# Designing a nanobody against a family I36 peptidase inhibitor

Our target is a protein of peptidase inhibitor family I36, from Pseudonocardiaceae.

Target sequence, possibly a single domain: MLGLTIGALMLVAPMTAQADVPRVGIGVLGGCAPDEWYACGKLGNSSAIRVKYTLDWGNKEGAAGWVYPGQMRGGHGVDVDGFYVGSCGLYTDYGYLPANSGWHKIFDYTYIDVYGSWC

Starting nanobody, numbered sequentially along the chain: QVQLQESGGGLVQAGGSLRLSCAASGRTSSLFATGWFRQAPGKEREFVAAIDWRFGVTKYVDSVKGRFTISRDNSKNTVYLEMNSLKPEDTAVYYCGASPSFNGYADSESYYDYWGQGTQVTVSS

Every structure and change in binding here is a computer's prediction, not an experimental observation.

## Around the target's Trp118

We begin with two nanobody mutations together, Ala33Met in CDR1 and Lys59Tyr in CDR2. Both original residues rest against target Trp118, and the lysine also reaches target Cys119. This mutant ranks far worse than its parent, the starting design, and has no reliable bound structure. Bulkier side chains may crowd the tryptophan, but we cannot blame either mutation alone, and both are dropped.

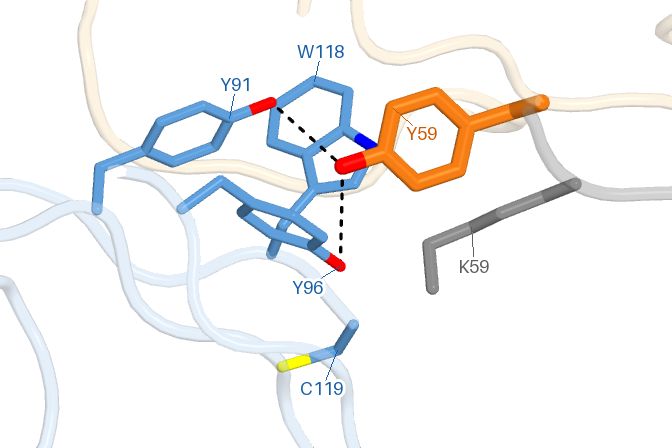
Lys59Tyr, with the old side chain in gray, the new one in orange, and target Tyr91, Tyr96, Trp118 and Cys119 in blue. Each close-up shows one of several predicted models, with close polar atoms joined by dashes; the discussion ignores those that don't recur across predictions.

Now take Asp52Tyr, in CDR2. The aspartate hydrogen-bonds to target Tyr91 and lies against both that ring and Trp118. The mutation is predicted to diminish binding sharply, with no convincing placement on the target, so the aspartate stays. Its particular polar fit with Tyr91 may be hard to replace.

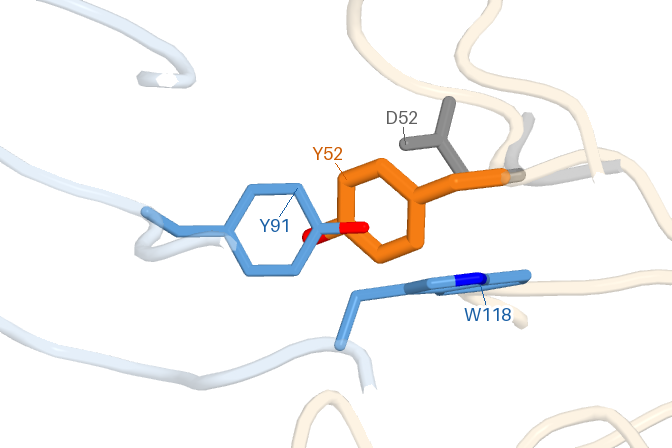
Asp52Tyr beside target Tyr91 and Trp118.

In CDR3, Gly104Met and Tyr105Val arrive together. The glycine makes backbone-to-backbone hydrogen bonds with target Ser117 and Cys119, while the tyrosine leans on Cys119. The pair ranks better and becomes the parent. Met104 keeps the backbone bonds and adds contact with target Trp118, whereas Val105 only grazes Cys119. Nanobody Ala33 and Lys59 lose their contacts. A nonpolar side chain against the tryptophan ring could explain the gain, although we cannot separate the two mutations.

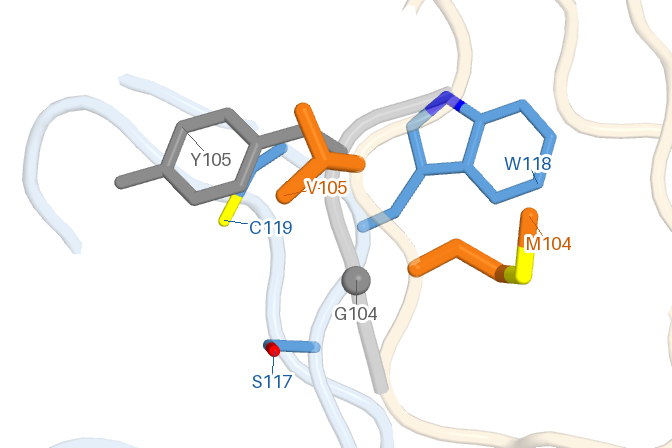
Gly104Met and Tyr105Val alongside target Ser117, Trp118 and Cys119.

## The target's Tyr91 and Tyr96

What about Val57Phe? This CDR2 valine nestles against target Tyr96 and Trp118. The mutant underperforms badly in silico and is set aside. We have no trustworthy complex to inspect, but a phenyl ring may be too large for a spot flanked by aromatic residues.

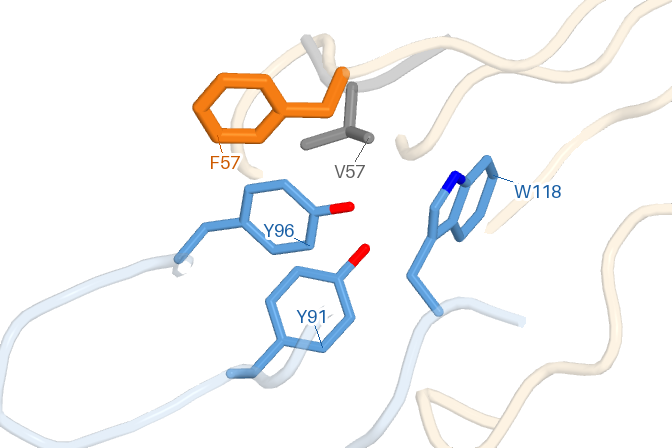
Val57Phe near target Tyr91, Tyr96 and Trp118.

Phe32Glu puts a charge in CDR1, where the parent's ring touches target Tyr91. Predicted binding is about the same, and we keep the parent. The glutamate finds no lasting contact with the target, which suggests that the ring's packing contributes little.

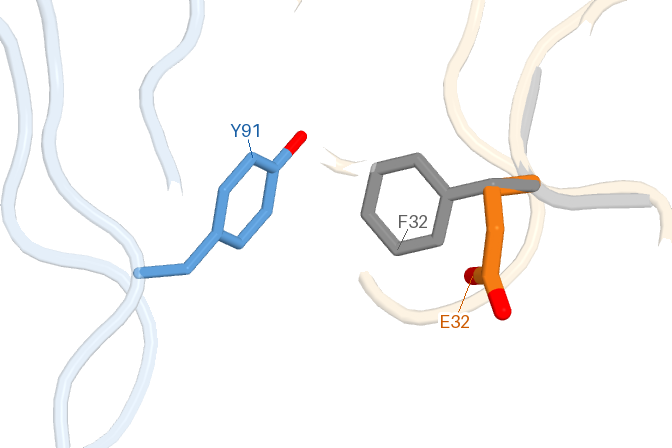
Phe32Glu beside target Tyr91.

Phe55Leu replaces a CDR2 ring that lies across target Tyr91, Gly95 and Tyr96. It ranks worse, so Phe55 remains. Leucine still meets both tyrosines but misses Gly95. Elsewhere, nanobody Ala33 picks up target Trp118, and nanobody Val57 picks up Tyr91. Glycine leaves its backbone exposed, and a flat ring probably covers that surface better than a branched side chain does.

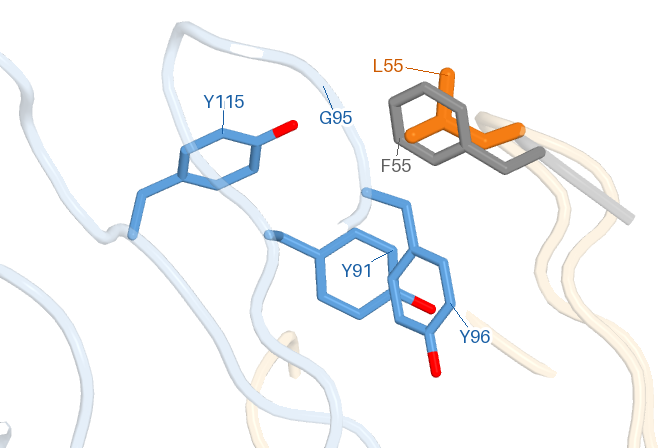
Phe55Leu with target Tyr91, Gly95, Tyr96 and Tyr115.

## CDR3 along the target's C-terminal strand

Let's turn to Phe102Met. Here the nanobody's ring sits against target Tyr115, and its backbone hydrogen-bonds to that of Ser117. The mutant ranks about level with the parent and is not taken forward. Methionine preserves both interactions, so a flexible nonpolar chain seems able to stand in for the ring.

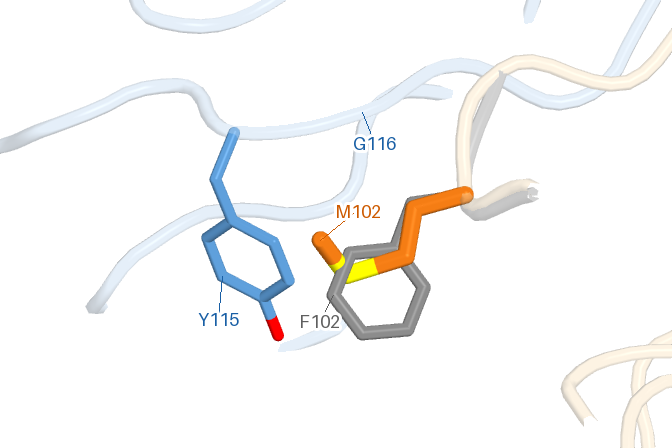
Phe102Met next to target Tyr115 and Gly116.

Further along is Ala106Pro. The alanine touches target Trp118 and, in this parent, shares a backbone hydrogen bond with Cys119. The mutation is predicted to boost binding, giving us a new parent. Proline stays against Trp118 but, having no amide hydrogen, cannot donate a backbone bond, and the link to Cys119 disappears. Its ring may more than compensate by holding the loop in a suitable shape.

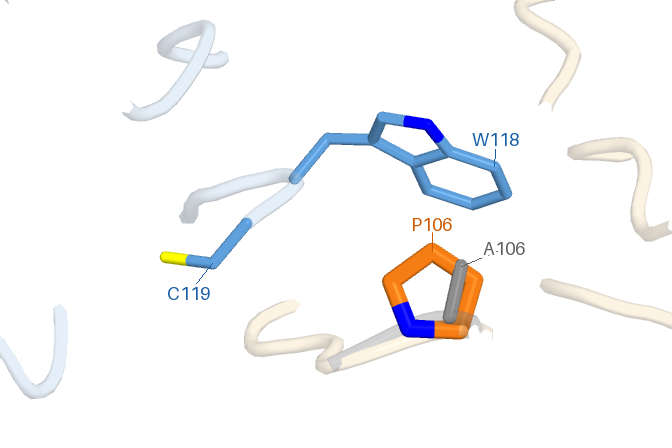
Ala106Pro beside target Trp118 and Cys119.

Next we combine Val57Tyr in CDR2 with Asn103His in CDR3. The valine contacts target Tyr96 and Trp118. The asparagine rests on target Ser47 and Ala48 and hydrogen-bonds to the Ala48 backbone. This mutant ranks far worse, and neither mutation is kept. Tyr57 retains only Tyr96, and His103 keeps the packing but loses the hydrogen bond, while nanobody Phe32 and Ala33 gain contact with Trp118. Either loss could matter. Poor tolerance of a ring at 57 would fit Val57Phe too, leaving the histidine's effect uncertain.

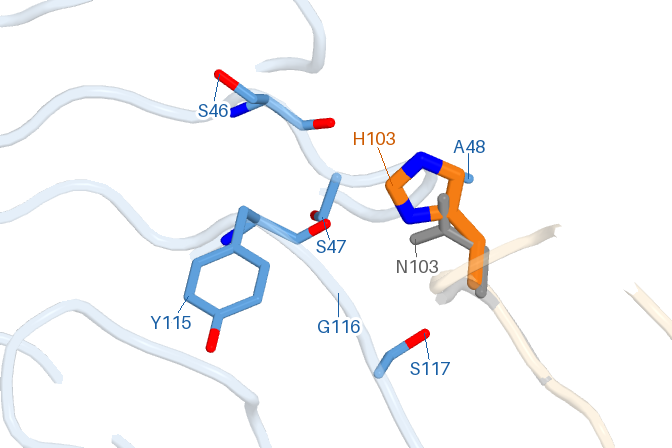
Asn103His among target Ser46, Ser47, Ala48, Tyr115, Gly116 and Ser117.

Phe102Tyr adds a hydroxyl to the ring that meets target Tyr115, on the residue whose backbone pairs with Ser117. In silico it makes essentially no difference, and Phe102 stays. Both contacts persist, as with methionine, and the hydroxyl apparently finds nothing useful to do.

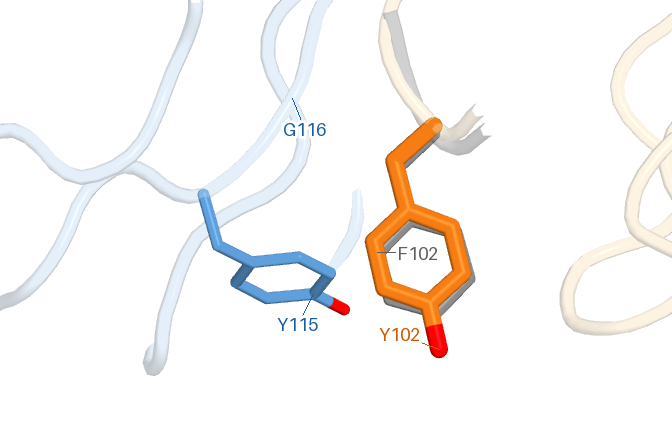
Phe102Tyr next to target Tyr115 and Gly116.

Now consider Met104Val. The methionine lies against target Trp118 while its backbone bonds to Ser117 and Cys119. Valine outperforms it in silico and is carried forward. Those same contacts remain; nanobody Lys59 regains Trp118, and nanobody Ala50 loses it. The contacts alone don't explain the gain, but valine's branched side chain favors an extended backbone, which may steady the pairing with the target's strand.

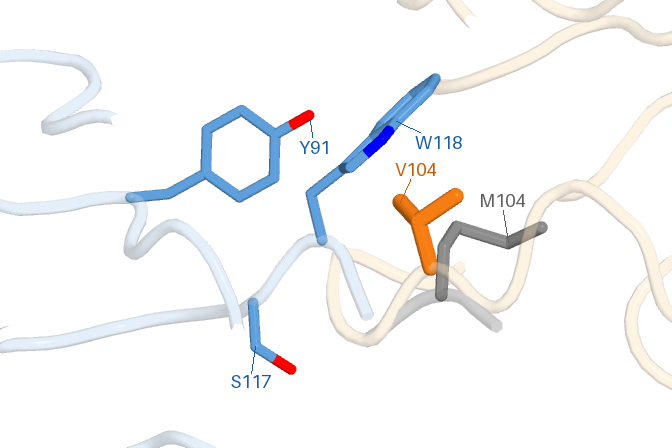
Met104Val with target Tyr91, Ser117 and Trp118.

## CDR2 and the rim around target Trp118

Back in CDR2, Asp52Thr alters the residue that touches and hydrogen-bonds to target Tyr91. Predicted binding falls steeply, no dependable complex emerges, and the parent stands. Since a small threonine and a large tyrosine both fare poorly, size alone is an unlikely explanation. The carboxylate, a good acceptor for a tyrosine hydroxyl, is probably what matters.

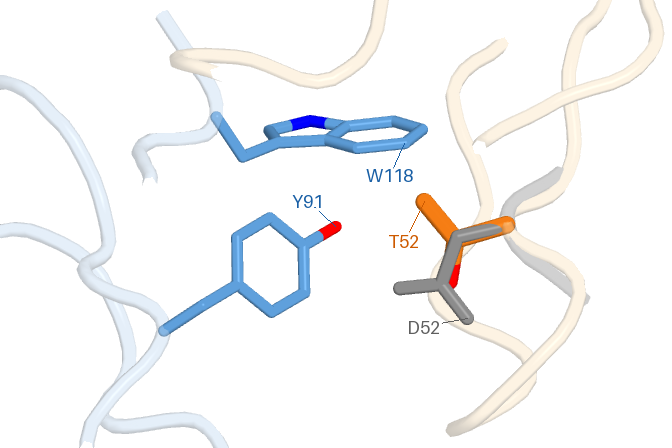
Asp52Thr, laid onto the parent's pose, with target Tyr91 and Trp118.

Thr58Val swaps a hydroxyl for a methyl on a CDR2 residue that just brushes target Trp118. The ranking is much the same, so we retain the threonine. Valine's contact is equally faint, presumably too faint for its polarity to matter.

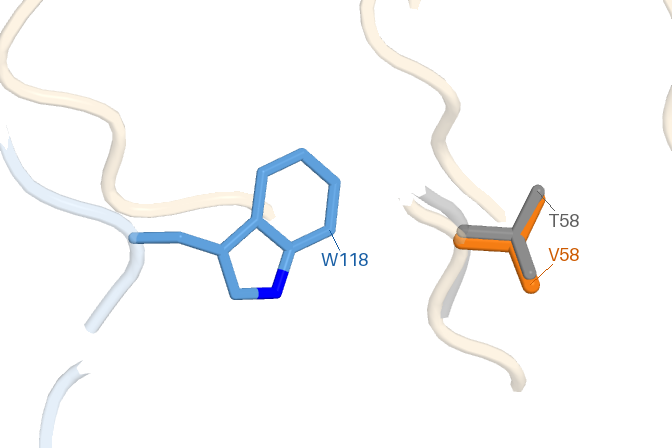
Thr58Val near target Trp118.

Ile51Val shortens another CDR2 residue at the fringe of target Trp118. The mutant performs on a par with the parent in silico and is not adopted. Valine also only skims the ring, suggesting that the missing methyl does little at the interface.

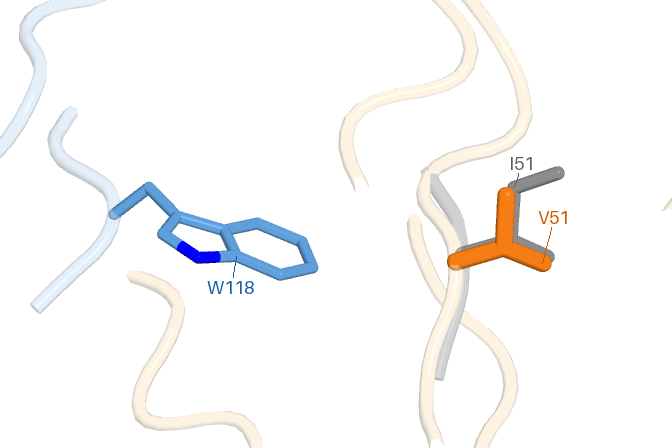
Ile51Val near target Trp118.

In CDR3, Pro106Ala restores alanine where proline presses on target Trp118. It ranks worse, and the proline is kept. Alanine holds the Trp118 contact and recovers the backbone bond to Cys119. So again, now alongside Val104, proline's shape or rigidity appears to be worth more than that bond.

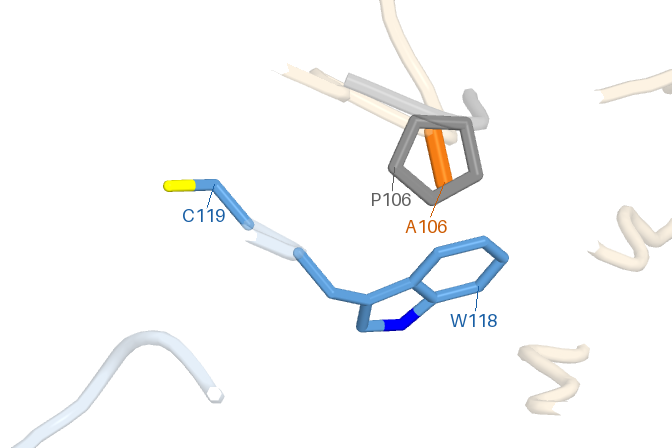
Pro106Ala beside target Trp118 and Cys119.

## The interface as a whole

Our best design carries Gly104Val, Tyr105Val and Ala106Pro. It ranks far better than the starting nanobody, and its interface is predicted with confidence.

Its sequence is: QVQLQESGGGLVQAGGSLRLSCAASGRTSSLFATGWFRQAPGKEREFVAAIDWRFGVTKYVDSVKGRFTISRDNSKNTVYLEMNSLKPEDTAVYYCGASPSFNVVPDSESYYDYWGQGTQVTVSS

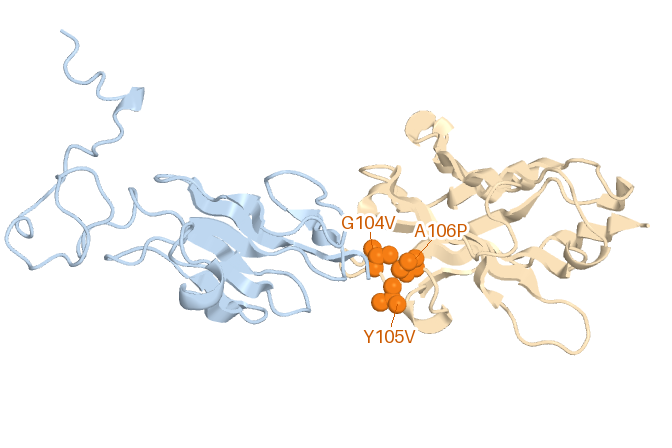
The whole final complex, with the target in pale blue, the nanobody in pale orange, and side chains that differ from the start as orange spheres.

So what does this target want? The predictions favor a CDR3 whose backbone pairs with target Ser117 and Cys119 while compact nonpolar side chains meet Trp118: valine at binder position 104 and proline at 106. Binder position 102 accepts phenylalanine, tyrosine or methionine against target Tyr115. Binder Asn103 supplies a hydrogen bond to target Ala48, although its value, like that of Val105, is never tested alone.

In CDR2, they favor aspartate at 52 for target Tyr91, a flat aromatic ring at 55 across Tyr91, Gly95 and Tyr96, and a small hydrophobic residue at 57 against Tyr96 and Trp118. Binder positions 32, 51 and 58 tolerate the mutations tried, without benefit.

The predictions argue against replacing the binder's Asp52, trading Phe55 for leucine, putting a ring at 57, or enlarging 33 and 59 together. And at 106, they favor keeping the proline even at the cost of a hydrogen bond.